# Editing a minibinder against spermidine acetyltransferase

The target is spermidine acetyltransferase from the Bacteroidota/Chlorobiota group.

Target sequence: MKIELKEVTADNLGKISKLKVKESQQDFVAPNAYSVAQSKFYPTWICLAAYAGEEPVGFTMYGIDDADKTVWIIRMMIDGNHQGKGYGRQILTLAVEHIKNSHNCNEVFLSFVPGNDTAKRLYESFGFKDTGRVEEGEIVYRLQL

Starting binder: RRFLEIFKMFDEILSDEEKDEFIDFMEKLVKKYQEKEGKDLAKIRKNLDEVVDELFEDDEMKRKVTILAKKMLEVFDENLAKQ

In silico complex, binder last:
């Protein structure tokens, strides 16, 4: 099903907060409500809900790392009951489009916890490349735009 | 960033409705004290108990919000120190 990204608002926050990755993946990504709360400290961070029709199925957050002004996809998750449907690639495509429309940047960064092989395969197949960096225990990848 | 204990605490001690209230509280806290002193952690922390008291009446909710907000402010402050 085709994915649309919508802003996280008071009206949909309850549903977005209930989305959870598979239990085996919970150590790899923050809960969505935590991510939304965290975003309040960072004016450039944008939270988006991924919808399949009227059903929320995922969440992503992007923004600027203030330390070096690089642009990141800071978080991405798909609800465990909606995985394996190609939604991750669609969310990445749309998130990169949002970033390109919001920032004049030539590259996008992200990171993931070592051992998150599902995320690693998705990011590599999308075109992200290993930077050789590890930051805060996460492997950093980069996409050239 | 990985803070497994704070992530688990967030899910375990806040109901879905309380999560909405916590997010609203965090937005108001940051807005209220973000001006040119938004990077001044001492001022945010000084006003934390006051904002909690203004927005919540339930003592258990005040306790939960205070604990979580302090931990998230520690993460934010550590990130500022690295810049």
């Amino acid at each position: 099903m085709k994915i649309e990204l919508k802003e996280v608002t008071a009206d949909n926050l309850g549903k977005i907060s209930k989305l959870k990755v598979k239990e085996s993946q919970q150590d790899f990504v923050a809960p969505n409500a935590y991510s939304v709360a965290q975003s309040k400290f960072y004016p450039t961070w944008i939270c988006l809900a991924a919808y399949a029709g009227e059903e929320p199925v995922g969440f992503t957050m992007y923004g600027i790392d203030d330390a070096d002004k690089t642009v990141w996809i800071i978080r991405m998750m798909i609800d465990g009951n909606h995985q394996g449907k190609g939604y991750g690639r669609q969310i990445l495509t749309l998130a990169v489009e949002h970033i390109k429309n919001s920032h004049n940047c030539n590259e996008v960064f992200l990171s993931f916890v070592p051992g998150n092989d599902t995320a690693k395969r998705l990011y590599e197949s999308f075109g992200f490349k290993d930077t050789g960096r590890v930051e805060e225990g996460e492997i950093v990848y980069r996409l050239q735009l | 960033r990985r803070f497994l204990e704070i992530f688990k605490m967030f899910d375990e001690i806040l109901s879905d409705e309380e999560k909405d209230e916590f997010i609203d509280f965090m937005e108001k806290l940051v807005k209220k004290y973000q001006e040119k002193e938004g990077k001044d952690l001492a001022k945010i922390r000084k006003n934390l108990d006051e904002v909690v008291d203004e927005l919540f009446e339930d003592d258990e909710m005040k306790r939960k919000v205070t604990i979580l907000a302090k931990k998230m402010l520690e993460v934010f402050d550590e990130n500022l120190a690295k810049q």

Every structure here is a model of target and binder together, and every binding outcome is predicted from those models rather than measured.

## 1. p.Met72Phe

Binder Met72, in helix 4, lies against target Tyr34, Ala37 and Gln38. Can phenylalanine take its place?

The mutant underperforms in silico and has no reliable placement on the target. A rigid ring may fit poorly where methionine can bend.

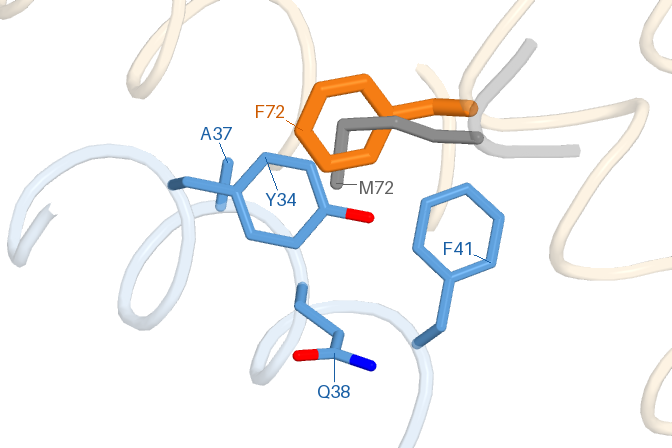
The p.Met72Phe edit near target Tyr34, Ala37, Gln38 and Phe41, with the old side chain gray, the new one orange and target residues blue. Here and below, any dashes link polar atoms that lie close in one sampled model; the text follows the consensus of the predictions, so the two can differ.

## 2. p.Glu27Gln

In helix 2, binder Glu27 rests against target Lys40. What happens when acid becomes amide?

The calculation disfavors it, leaving the docking uncertain. Although no salt bridge was modeled, a negative charge near that lysine may help.

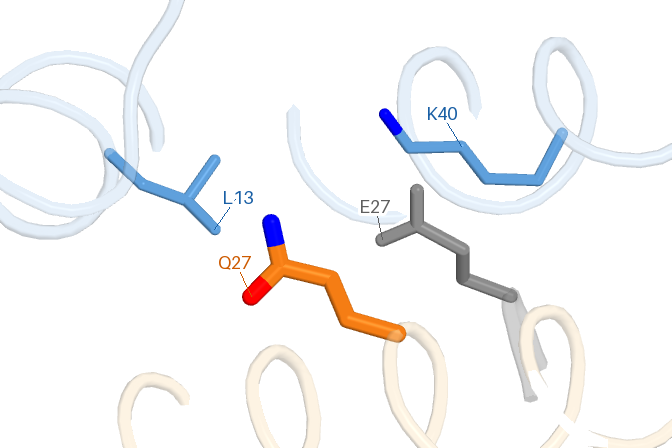
The p.Glu27Gln edit with target Leu13 and Lys40.

## 3. p.Met26Asn

Binder Met26, in helix 2, touches target Phe41. Will asparagine serve?

This mutant underperforms in silico, without a dependable pose. A short, polar side chain probably covers the aromatic ring less well.

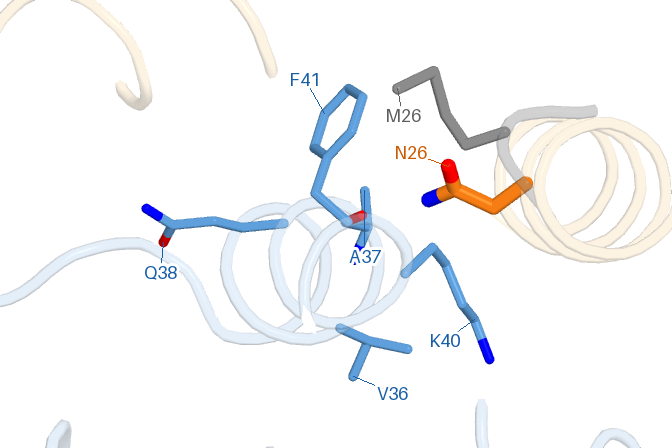
The p.Met26Asn edit, overlaid on the baseline pose near target Ala37 and Phe41.

## 4. p.Val30Glu

Further along helix 2, binder Val30 meets target Lys40 and Phe41. How does glutamate fare?

It is strongly disfavored by the calculation, and no convincing complex emerges. Burying a charge against Phe41 may cost more than Lys40 could repay.

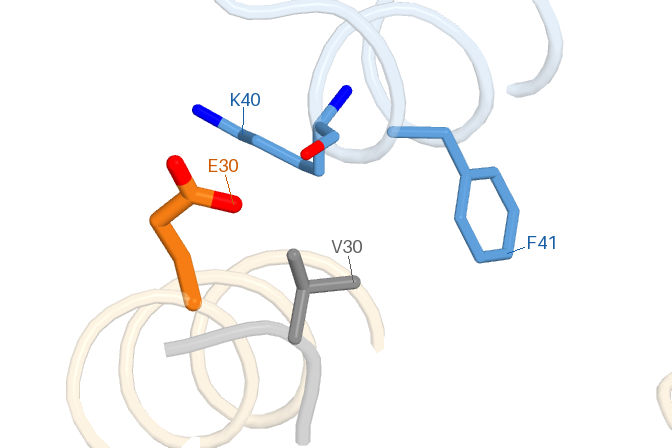
The p.Val30Glu edit, overlaid on the baseline pose beside target Lys40 and Phe41.

## 5. p.Arg2Met

Binder Arg2, in the N-terminal loop, has no stable target contact. Does switching to methionine matter?

The mutant underperforms badly in silico, and its position becomes uncertain. The contacts do not explain why.

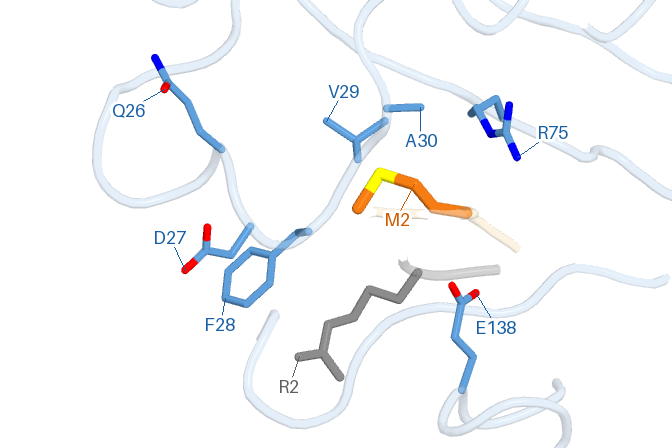
The p.Arg2Met edit, overlaid on the baseline pose near target Asp27, Arg75 and Glu138.

## 6. p.Ile6Val

Binder Ile6, in helix 1, leans on target Tyr34. What does trimming one carbon do?

The calculation rates the mutant about level with the baseline, which stays. Valine still reaches Tyr34, so a smaller branched side chain seems sufficient.

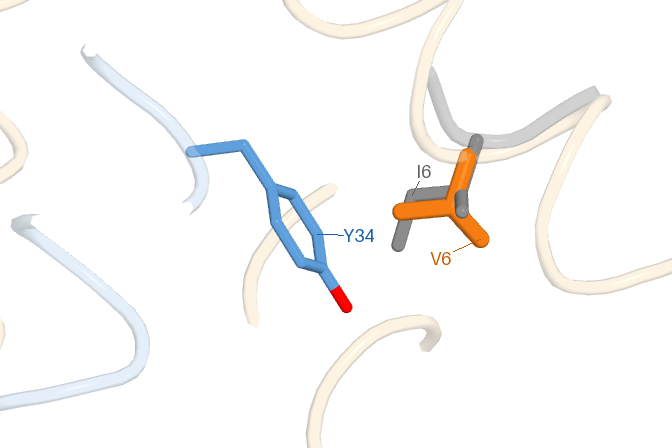
The p.Ile6Val edit beside target Tyr34.

## 7. p.Arg1Glu

Binder Arg1, at the tip of the chain, makes no lasting target contact. What if its charge is reversed?

The calculation disfavors the mutant and cannot place it with confidence. Longer-range electrostatics could be involved, but no contact accounts for the result.

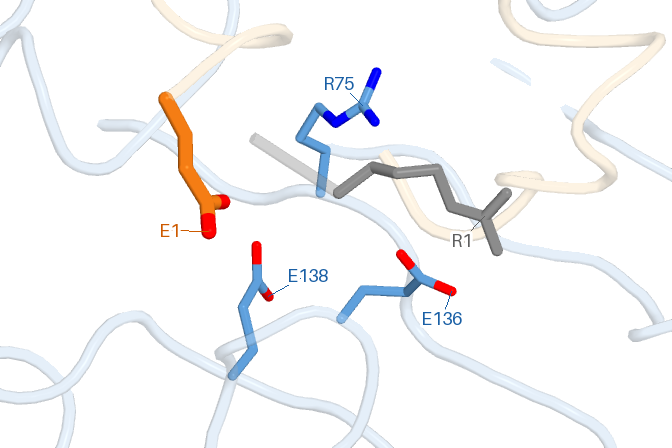
The p.Arg1Glu edit, overlaid on the baseline pose near target Arg75, Glu136 and Glu138.

## 8. p.Met72His

Return to binder Met72, against target Tyr34, Ala37 and Gln38. Does histidine suit the site?

In silico it underperforms by a wide margin, with no settled pose. Both rings tried here fall short, suggesting a need for flexibility, and histidine's polarity may add a penalty.

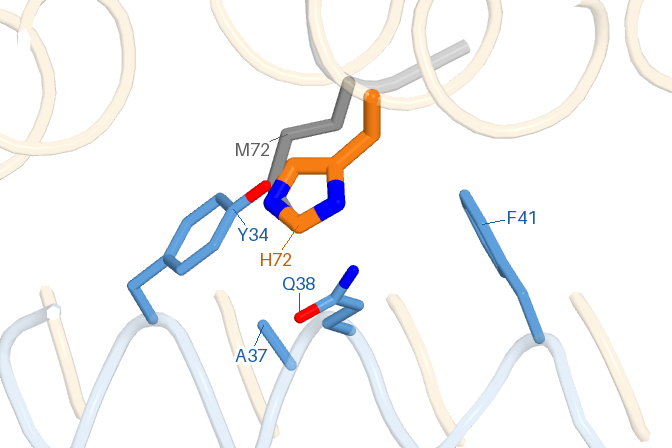
The p.Met72His edit with target Tyr34, Ala37, Gln38 and Phe41.

## 9. p.Asp16Asn

Binder Asp16, early in helix 2, touches target Lys18. Can a neutral side chain of similar shape stand in?

The calculation strongly disfavors it, and the docking becomes unreliable. Aspartate may attract the lysine or stabilize the start of its own helix.

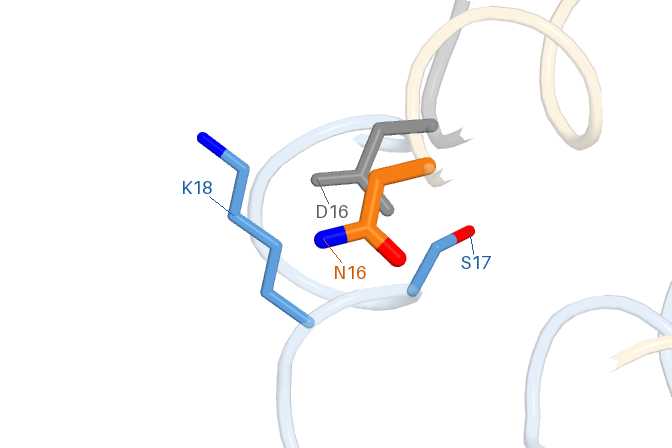
The p.Asp16Asn edit, overlaid on the baseline pose near target Ser17 and Lys18.

## 10. p.Leu4Lys

Binder Leu4, in helix 1, sits against target Asp27. What does a positive charge bring?

In silico, little changes, and the baseline is kept. Lysine touches Asp27 without forming a salt bridge, while binder Lys82 loses its bridge to target Glu136. Neighboring opposite charges do not guarantee a gain.

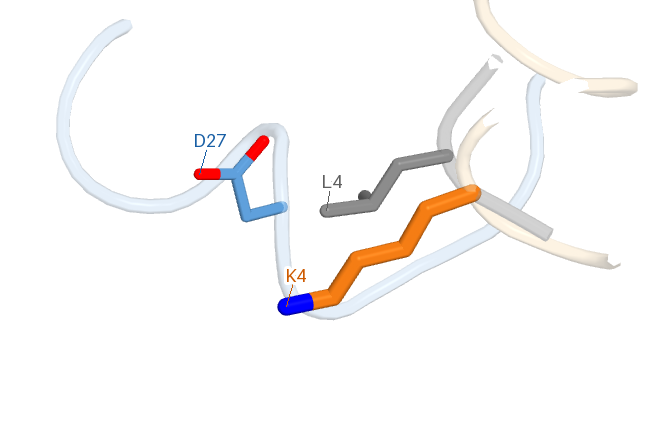
The p.Leu4Lys edit beside target Asp27.

## 11. p.Lys19Asn

Binder Lys19, in helix 2, touches target Ala33 and lies near the like-charged target Lys20. How does asparagine compare?

It is disfavored by the calculation, with no trustworthy placement. Lysine's long carbon chain against Ala33 may be worth more than relief from repulsion.

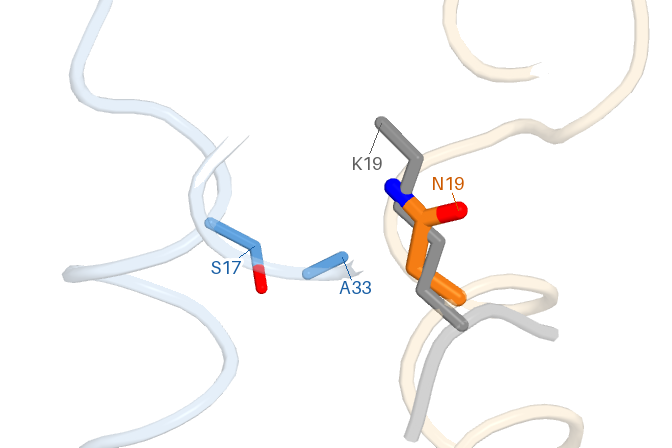
The p.Lys19Asn edit with target Ser17 and Ala33.

## 12. p.Phe22Leu

Binder Phe22, in helix 2, covers target Ala37. Is leucine an equivalent?

The mutant falls far below the baseline in silico and lacks a well-defined pose. The larger ring probably fills space beside the small alanine, and may support the binder's own core.

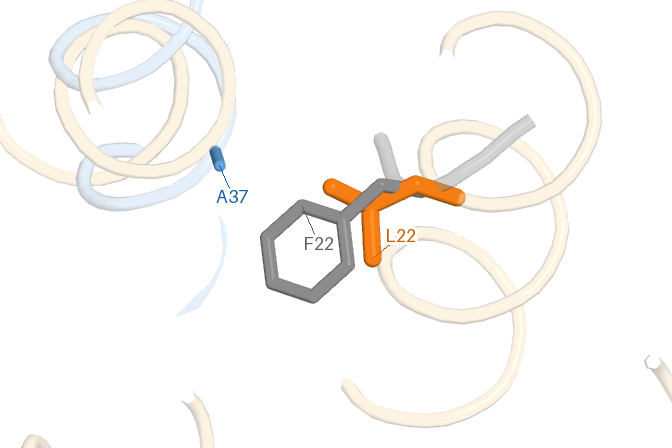
The p.Phe22Leu edit, overlaid on the baseline pose beside target Ala37.

## 13. p.Ile23Val

Binder Ile23, in helix 2, nestles among target Leu13, Ala33, Val36 and Ala37. What follows from shortening it?

The mutant outperforms in silico and becomes the baseline. Valine keeps Leu13, Val36 and Ala37, though Ala33 drops out in this model. With no new contact to credit, an easier fit in a tight hydrophobic patch is a plausible reason.

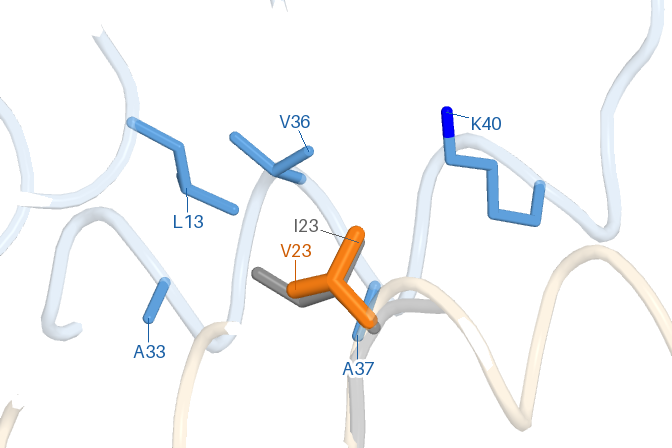
The p.Ile23Val edit among target Leu13, Ala33, Val36, Ala37 and Lys40.

## 14. p.Phe10Trp

In the baseline, now carrying Val23, binder Phe10 of helix 1 meets target Ala33 and Tyr34. What does a bigger ring do?

The calculation disfavors it. The binder shifts, and tryptophan touches target Pro31 instead. Binder Leu4, Phe7 and Asp11 lose their respective contacts with target Asp27, Tyr34 and Pro31, and Asp11 approaches the like-charged Asp27.

Binder Asp20 and Asp24 gain salt bridges to target Lys20 and Lys18, respectively, but these apparently cannot offset the displacement of helix 1.

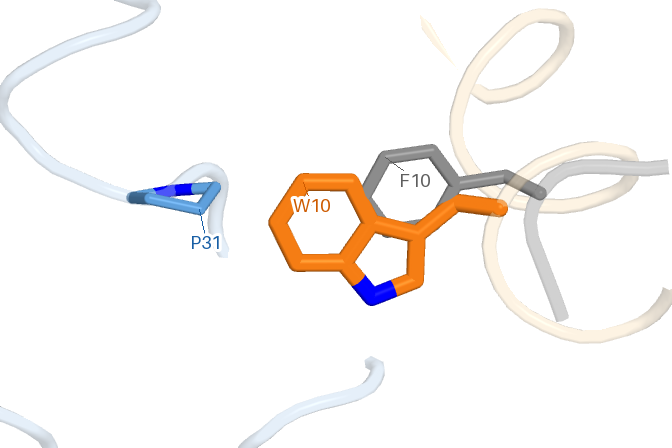
The p.Phe10Trp edit beside target Pro31, with the old binder overlaid on the new pose.

## 15. p.Asp11Tyr

Binder Asp11, in helix 1, contacts target Pro31. Would tyrosine pair well with that proline?

The mutant underperforms severely in silico, and its docking is unresolved. The ring may be too bulky, or the lost charge may matter near target Lys20, which Asp11 bridged in the starting design.

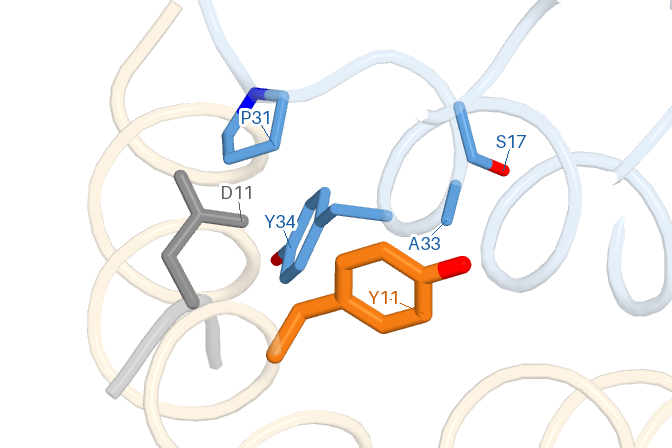
The p.Asp11Tyr edit, overlaid on the baseline pose near target Ser17, Pro31, Ala33 and Tyr34.

## 16. p.Asp20Leu

Binder Asp20, in helix 2, lies against target Leu13. What happens when leucine replaces the acid?

The calculation strongly favors this mutant, which becomes the baseline. Leucine touches both Leu13 and Gly14 of the target, and binder Asn79 gains a hydrogen bond to target Tyr42. A nonpolar side chain probably suits this surface because burying it carries no cost of stripping water from a charge.

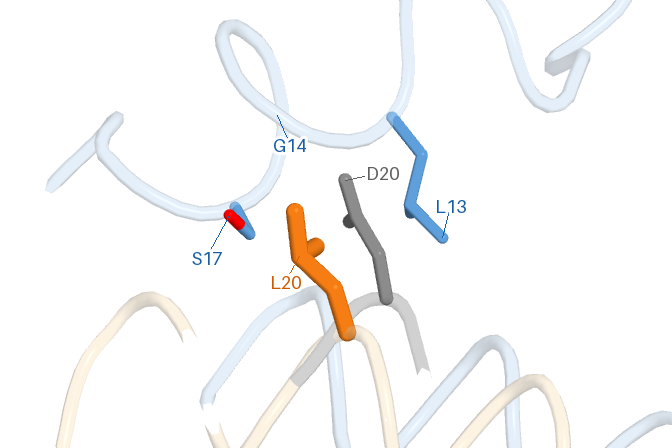
The p.Asp20Leu edit with target Leu13, Gly14 and Ser17.

## 17. p.Ile6Phe

With Leu20 and Val23 in place, binder Ile6 still touches target Tyr34. How does ring against ring work out?

The mutant underperforms in silico and is set aside. Phenylalanine keeps the Tyr34 contact, but binder Gln83 loses touch with target Asp66. Since valine was tolerated here, extra bulk may be the difficulty.

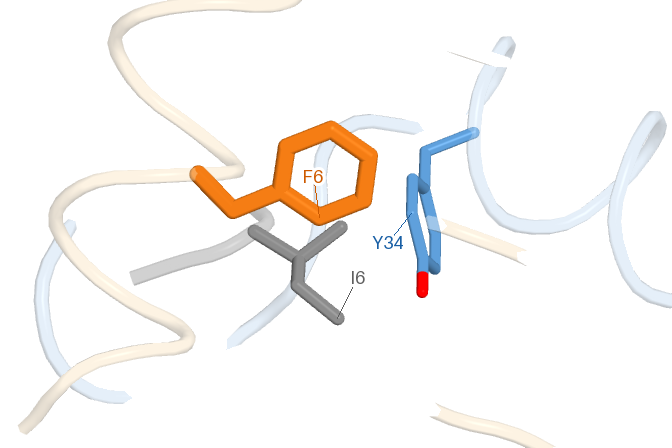
The p.Ile6Phe edit beside target Tyr34.

## What this target wants

The best design carries p.Asp20Leu+p.Ile23Val. It far outperforms the start in silico, and its interface is predicted with confidence.

Final binder: RRFLEIFKMFDEILSDEEKLEFVDFMEKLVKKYQEKEGKDLAKIRKNLDEVVDELFEDDEMKRKVTILAKKMLEVFDENLAKQ

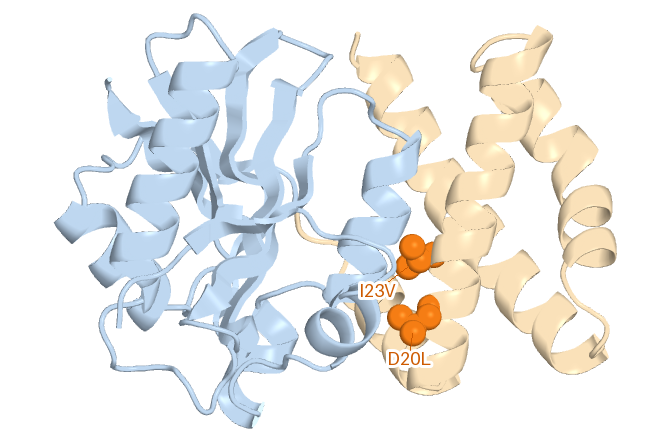
The final complex, with the target pale blue, the binder pale orange and the side chains that differ from the start as orange spheres.

The predictions favor a closely fitted nonpolar face on binder helix 2: Leu20 against target Leu13 and Gly14, compact Val23 among Leu13, Ala33, Val36 and Ala37, aromatic Phe22 over Ala37, and Met26 and Val30 against Phe41.

In binder helix 1, they favor isoleucine or valine at position 6 and phenylalanine at 10, both meeting target Tyr34. In helix 4, flexible Met72 is preferred. Binder Phe7, Leu73 and Phe76 also cover the target's aromatic residues, though none was edited.

Around this core, the calculation prefers keeping binder Asp16 and Glu27 near target Lys18 and Lys40, along with Asp11, Lys19 and, for unclear reasons, Arg1 and Arg2. It argues against polar side chains facing target Phe41, a smaller residue at binder position 22, and new or larger rings at positions 6, 10, 11 and 72.